# An antibody Fv against an archaeal winged helix domain

A proline sits in the middle of this site, on a short loop between two helices, with a pair of isoleucines just before it and a methionine and tyrosine just after. It belongs to a winged helix DNA-binding domain-containing protein from a Thermoprotei archaeon.

Target: MGLSEILKTANKIDPLLSNTTRLLILASLYIIGPMYEADLVKFLKISWGKLASHLTKLEEAGYIKKQIVIGEDRPRVLVKPTKLGITKLHQHLETLTQLHQTLKKHTR

Starting Fv: VH: EVQLVESGGGLVQPGGSLRLSCAASGFTFDNYSMHWVRQAPGKGLEWVASIYAYIDRTSYADSVKGRFTISADTSKNTAYLQMNSLRAEDTAVYYCARLVLYSPFSRYFDYWGQGTLVTVSS VL: DIQMTQSPSSLSASVGDRVTITCRASQSINNNLAWYQQKPGKAPKLLIYSASTLQSGVPSRFSGSRSGTDFTLTISSLQPEDFATYYCQQHNLQRSTFGQGTKVEIK

The two are predicted to dock like this:
Amino acid sequence: MGLSEILKTANKIDPLLSNTTRLLILASLYIIGPMYEADLVKFLKISWGKLASHLTKLEEAGYIKKQIVIGEDRPRVLVKPTKLGITKLHQHLETLTQLHQTLKKHTR
Amino acid sequence: EVQLVESGGGLVQPGGSLRLSCAASGFTFDNYSMHWVRQAPGKGLEWVASIYAYIDRTSYADSVKGRFTISADTSKNTAYLQMNSLRAEDTAVYYCARLVLYSPFSRYFDYWGQGTLVTVSS
Amino acid sequence: DIQMTQSPSSLSASVGDRVTITCRASQSINNNLAWYQQKPGKAPKLLIYSASTLQSGVPSRFSGSRSGTDFTLTISSLQPEDFATYYCQQHNLQRSTFGQGTKVEIK
């Protein structure tokens, strides 16, 4: 186990998903499915401004999409994961698993 | 109009395989997950499997995990249930249903197919 | 998984009677509960979602209510066409569970 192995793994870490809030947003959309923005605010217990900032970054990277829908007779913003976003989520989590396995090697 | 049409049911021996299809029309899979729900003769409804085809997310009831595989072809707007290692207790009418995904606080099946009968018997 | 316990398993009533069916969740599900009607040989039909919201085209004699984890489907004046089996359903994450059903028989 060497420093070069750790550095290779670190280079695969997704910078967008290294932020805990963005990771949780995408993980929530994966597990639960599409959600209204208002429901994401409630579910994650974060401010509207913080959510808006993170959704903008995720949308610009193509990890999520927003759709205006008519919900209960009023417009609402639905946030949906994309296949790219879910692929990046799994890749990021696999990278963290590989790092964990690398750290474990030096205990045996 | 929203329609769900199941096909592929039939008689099969224990240990056999069968593939069910659910042809959907009148909507796309982006805001709905597709589900299989079965009902054994004289019994209640039992949820079997789901797919959110937009991102290929699947889930299975414990009773079928490892034996059944749900899939979808979005270009054909069709969901599938591959059933392997069939047992007598899998005998049921299999319904295809769509689940509305607009809110995690309100999840329900607004449309159901007519059902297709699967009989597993020696 | 969240279990849904439905009662009674069957009942008999006359046309015009008020019928009440209950469903209890094994843990809090807020208002995330739906009710379905199933007639023999037919697929289930959605009646109520979000505990109390009536699906379009469902007669106003059907209503739903919630008290904590107890949910009630009420038919205010039973009609001959209401002979059916009724199911409650919840969905959590990616999985659904149904109550065992209540068969309503018309005397």

All structures and binding outcomes here came from computer prediction, and none was measured. HC and LC mark the binder's heavy and light chain residues, numbered sequentially along each chain; residues without a prefix are the target's. Each design was compared with its parent, the best design up to that point.

## HC N31D and HC Y52S

This pair gave a predicted loss in affinity. In CDR-H1, HC D31 traded the asparagine's hydrogen bond to Q67 for a salt bridge with K80, while HC D30 lost its own bridge to that lysine. In CDR-H2, HC Y52 had rested on the central proline, P34, but serine made no steady contact. The pose shifted, plausibly for want of that ring, though neither change was tested alone.

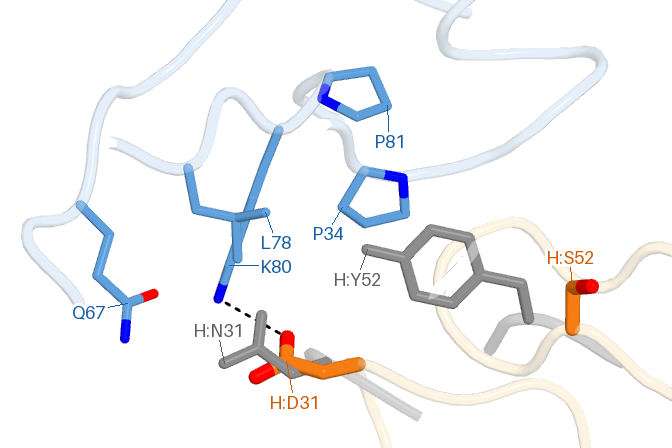
HC N31D and HC Y52S near P34, Q67 and K80, with old side chains gray, new ones orange and target residues blue. Only one of the repeated predictions is pictured each time, with dashes for its possible hydrogen bonds; the text goes by what most predictions agree on, which may be fewer bonds.

## HC P104L

Modelled binding fell below the parent's. The CDR-H3 proline had lain against I32 and M35. Leucine kept I32 but exchanged M35 for F43, and HC F105 came off D39. The longer side chain apparently fitted this hydrophobic patch less well.

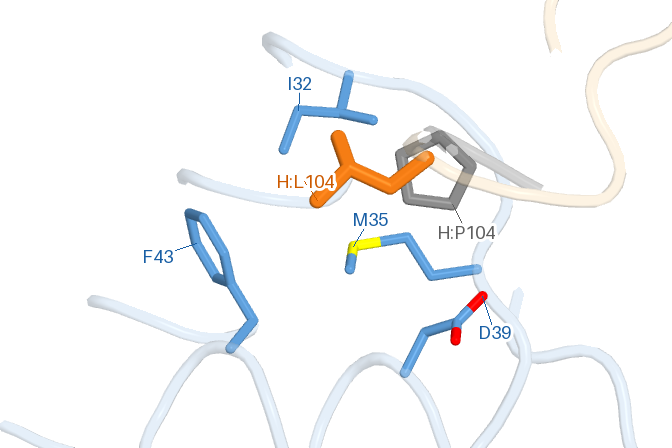
HC P104L with I32, M35, D39 and F43.

## HC Y102F and HC R107A

With these changes, the binder was predicted to grip about as well as before. HC F102 still covered Y36 and L78 and added a backbone hydrogen bond with Y36. Alanine gave up the arginine's bond to the I32 backbone. Either the hydroxyl and the arginine mattered little, or gains and losses cancelled.

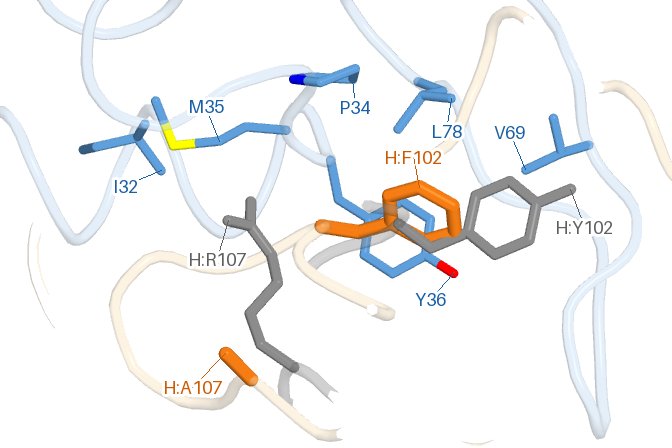
HC Y102F and HC R107A with I32, Y36 and L78.

## HC P104L and LC Q94G

The computed association was disfavored relative to the parent. Leucine again swapped M35 for F43, and glycine removed the CDR-L3 glutamine's hydrogen bond to the I31 backbone. Since the leucine had already fared worse alone, the glycine need not have been responsible.

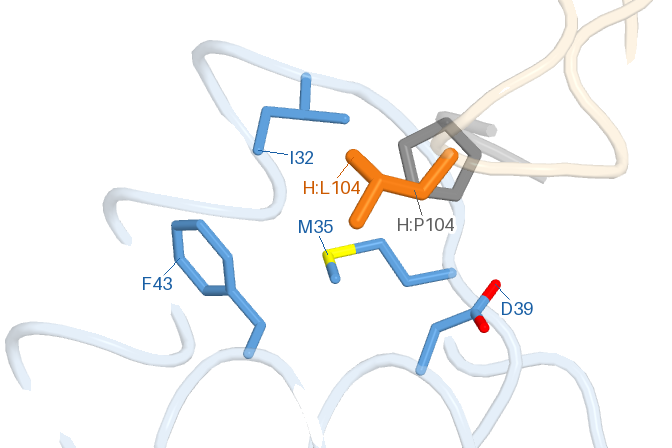
HC P104L beside I32, M35, D39 and F43.

## HC V100F and LC Q94S

The predicted effect on binding was neutral. Neither valine nor phenylalanine at HC 100 touched the target steadily. LC S94 preserved the hydrogen bond to the I31 backbone, so a shorter polar side chain seemed adequate there.

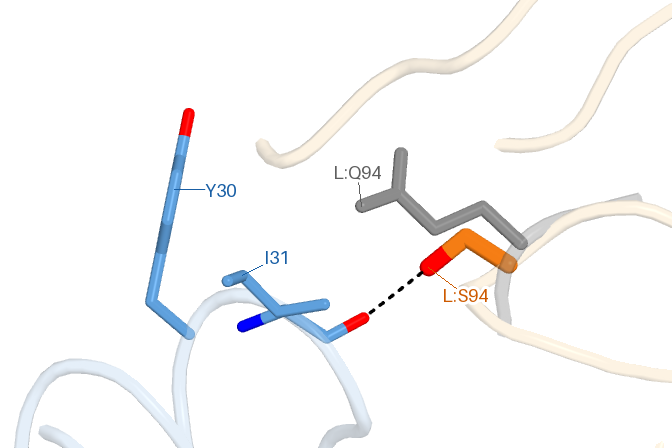
LC Q94S with Y30 and I31.

## HC Y52P and LC L93I

This variant lost predicted affinity. LC I93 settled against I31, which the leucine had only grazed, but HC P52 left P34. HC Y54 moved onto G33 and P34, while the hydrogen bonds from HC N31 to Q67 and HC R57 to Y30 disappeared. Once again, a loss accompanied removal of the aromatic ring at HC 52.

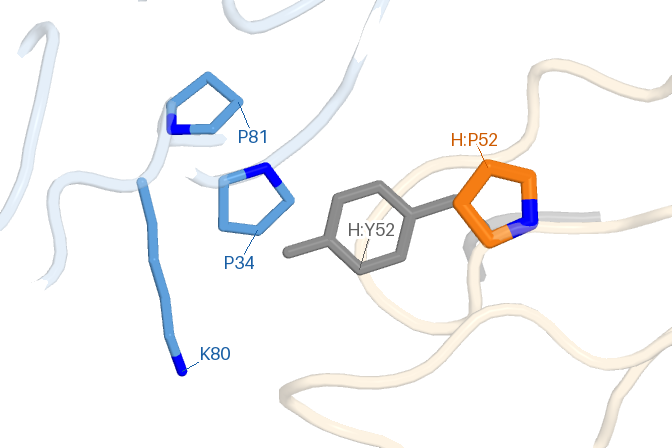
HC Y52P with P34, K80 and P81.

## HC D56Q

Modelled binding matched the parent's. Glutamine abandoned the aspartate's salt bridge with K83, and HC Y102 gained a backbone hydrogen bond with Y36. Surface salt bridges compete with water, and this one probably contributed little.

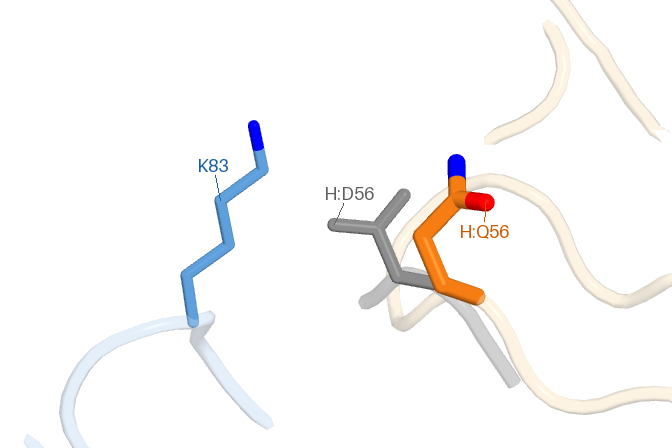
HC D56Q with K83.

## HC N31W and HC I55T

The predicted grip weakened with this pair. Tryptophan replaced the hydrogen bond to Q67 with packing across P34, Q67, L78 and K80. Threonine kept Y30 and I86 but lost the isoleucine's reach to P81 and T82. The pose shifted and HC Y52 left P34, so crowding by the indole, the smaller and more polar threonine, or both could have been at fault.

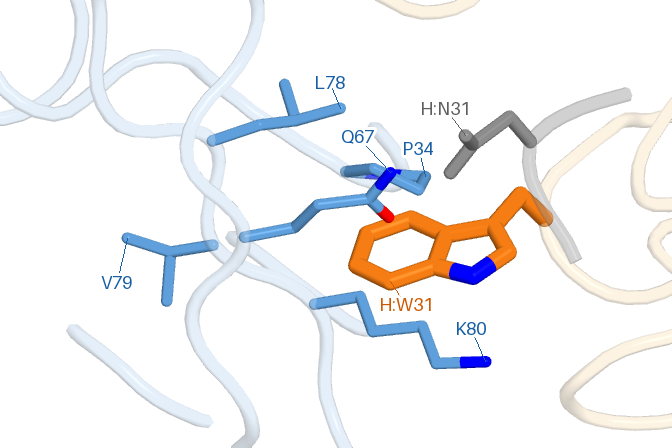
HC N31W with P34, Q67, L78 and K80.

## HC Y54F

The computed association was on par with the parent's. The tyrosine had only brushed K65, P81, T82 and K83. Phenylalanine leaned on P81, while HC R57 lost its bond to the I31 backbone. The hydroxyl appeared dispensable.

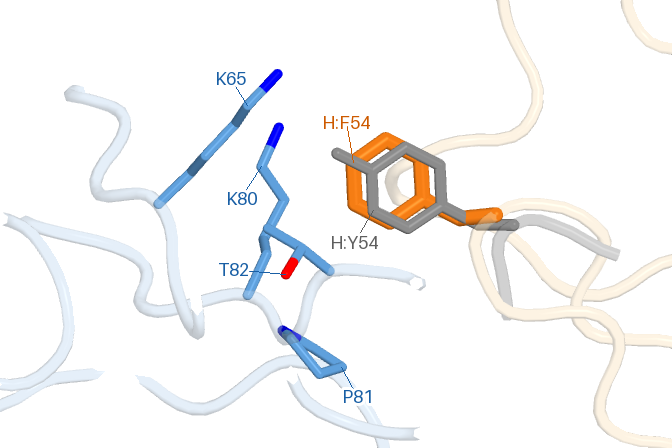
HC Y54F with K65, P81 and T82.

## HC Y54D and HC P104I

These changes were neutral for predicted binding. Aspartate came near K65 and K83 without forming a salt bridge. HC I104, unlike the earlier leucine, retained both I32 and M35, suggesting that side-chain fit mattered more here than proline's ring.

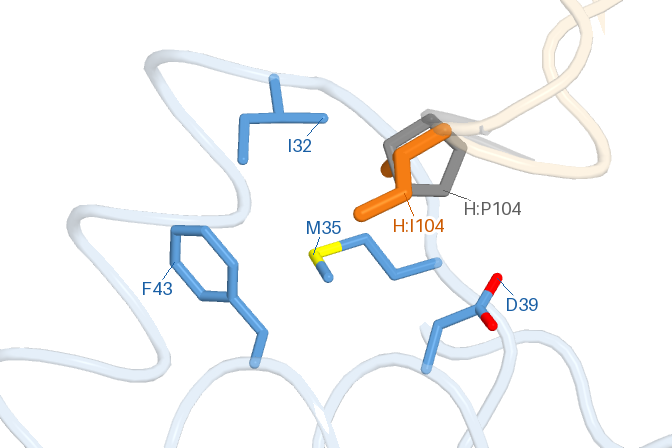
HC P104I with I32, M35, D39 and F43.

## HC Y102V

Predicted affinity was essentially unchanged. Valine reached Y36 and L78 just as tyrosine had, so this surface did not seem to need an aromatic partner at HC 102.

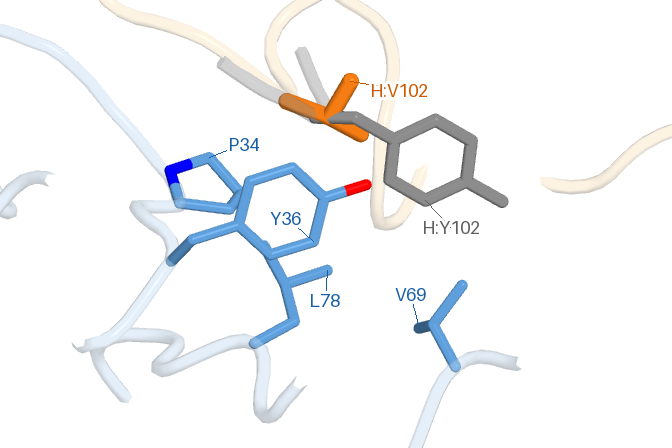
HC Y102V with P34, Y36, V69 and L78.

## HC Y52F and HC Y102P

Modelled binding improved over the parent's, and both changes were carried forward. HC F52 held P34 and added P81, a good match between an aromatic face and proline rings. HC P102 left Y36 and L78 for M35, and HC L101 took over L78. The salt bridge from HC D30 to K80 was lost. Proline may have stiffened CDR-H3 in a useful shape, but the credit could not be divided.

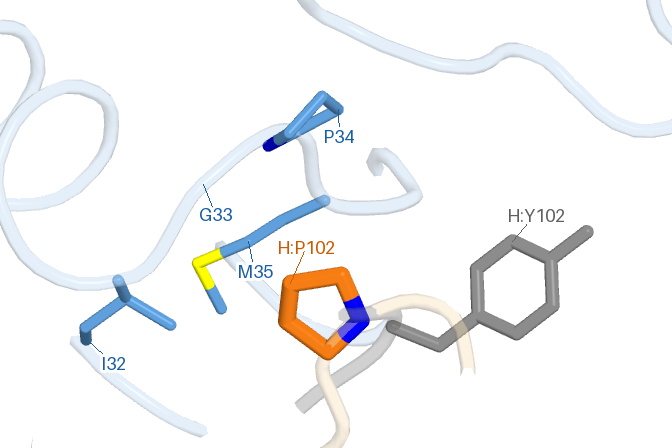
HC Y102P with I32, G33, P34 and M35, the old binder laid onto the new pose.

## LC L93P

With proline here, the binder was expected to grip less well. Both side chains contacted I31, so the local packing did not explain it. The losses lay in CDR-H2, where HC F52 left P81 and HC I55 left T82 and K83. Perhaps an altered CDR-L3 backbone tilted the Fv.

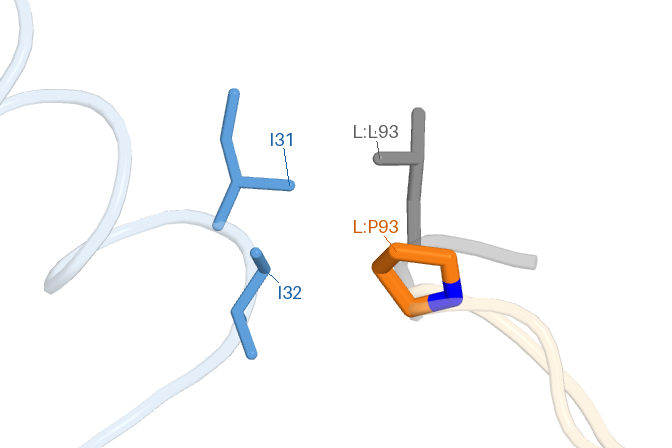
LC L93P with I31 and I32.

## HC R57K

The computed association was favored, and this design became the parent. In the previous parent, arginine had lain against Y30 and bonded to its backbone. Lysine did both and also bonded to the I31 backbone. Its compact ammonium group may better suit the exposed carbonyls at this helix end. LC L93 gained I32, while HC P102 left M35 and HC R107 lost its bond to I32.

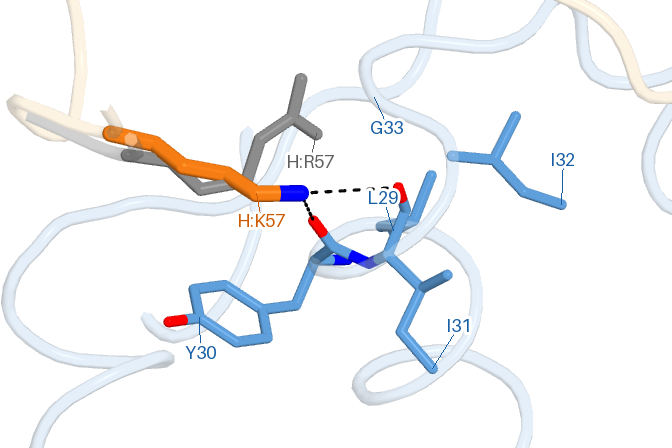
HC R57K with Y30, I31, I32 and G33.

## HC L101I and HC F105Y

The predicted effect was strongly favorable, and both changes were kept. Isoleucine retained the leucine's Y36 and L78 contacts and added M35. Tyrosine lay against K42, as phenylalanine had in the parent. HC S103 gained packing on D39, and HC P104 on M35. A closer fit of CDR-H3 around M35 was a plausible reason, although neither change was isolated.

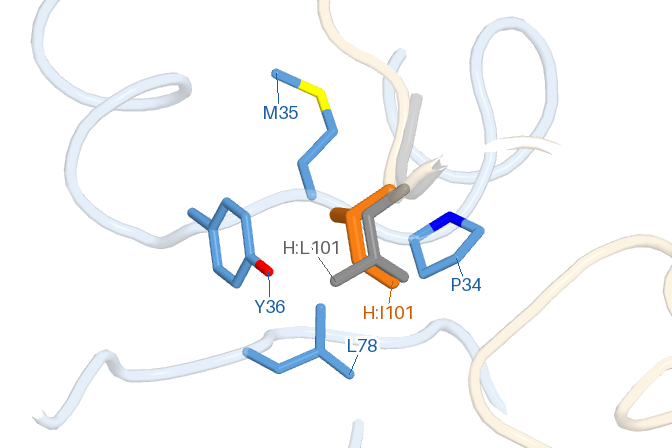
HC L101I with P34, M35, Y36 and L78.

## HC N31H and HC I55W

This pair brought a large loss in predicted affinity. In the parent, HC N31 touched L78 and hydrogen-bonded to K80, and HC I55 nestled among Y30, P81, T82, K83 and I86. The variant could not be placed reliably, so its contacts were unknown. Tryptophan may have overfilled the isoleucine's niche, but histidine could also have contributed.

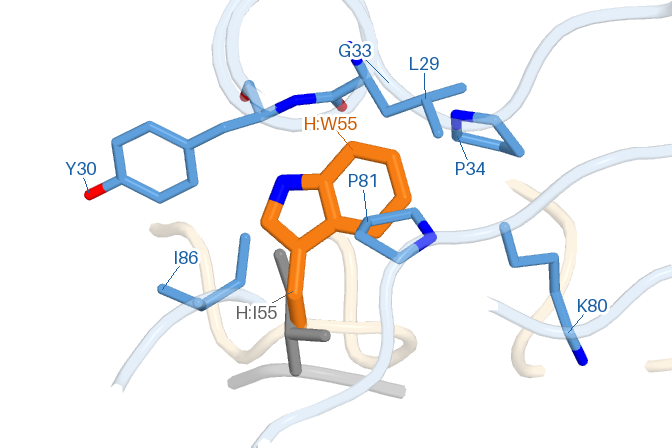
HC I55W with Y30, P34, P81 and I86, the variant laid onto the earlier design's pose.

## HC P102Q and LC L93N

Modelled binding dropped relative to the parent. HC P102 had by then settled against I32, G33 and P34, whereas glutamine merely skimmed D39. HC I101 lost M35, and HC Y105 lost K42. LC N93 kept the leucine's I31 and I32 contacts. Loosening of CDR-H3 seemed the likelier cause, though an amide against two isoleucines may also have carried a cost.

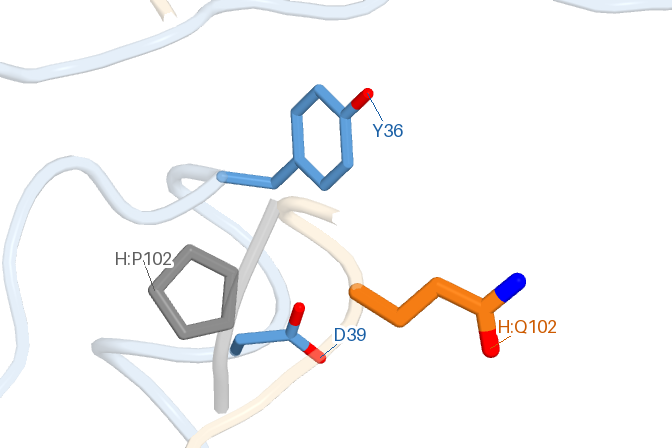
HC P102Q with Y36 and D39, the old binder laid onto the new pose.

## What the target wants

The best design carried HC Y52F, R57K, L101I, Y102P and F105Y. Its predicted binding was far better than the starting Fv's, with a confidently modelled interface.

Final Fv: VH: EVQLVESGGGLVQPGGSLRLSCAASGFTFDNYSMHWVRQAPGKGLEWVASIFAYIDKTSYADSVKGRFTISADTSKNTAYLQMNSLRAEDTAVYYCARLVIPSPYSRYFDYWGQGTLVTVSS VL: DIQMTQSPSSLSASVGDRVTITCRASQSINNNLAWYQQKPGKAPKLLIYSASTLQSGVPSRFSGSRSGTDFTLTISSLQPEDFATYYCQQHNLQRSTFGQGTKVEIK

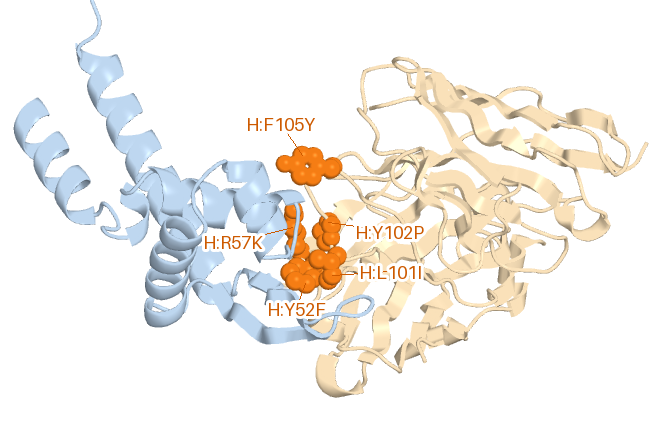
The final complex, with the target pale blue, the binder pale orange and side chains that differ from the start as orange spheres.

The predictions favored close nonpolar packing around the stretch from Y30 to Y36. In CDR-H2, that meant an aromatic ring at HC 52 over P34 and P81, isoleucine at HC 55 among Y30, P81 and I86, and lysine at HC 57 bonding to the Y30 and I31 backbone. In CDR-H3, the favored combination was isoleucine at HC 101 on M35, Y36 and L78, prolines at HC 102 and HC 104 around I32, and tyrosine at HC 105 against K42. Leucine at LC 93 covered I31 and I32. The salt bridges to K80 and K83 appeared expendable, and HC 54 was tolerant.

The predictions argued directly against HC P104L and LC L93P. On the weaker evidence of paired changes, they also disfavored removing the aromatic at HC 52, putting glutamine at HC 102, and replacing HC N31 or HC I55, especially with bulky rings.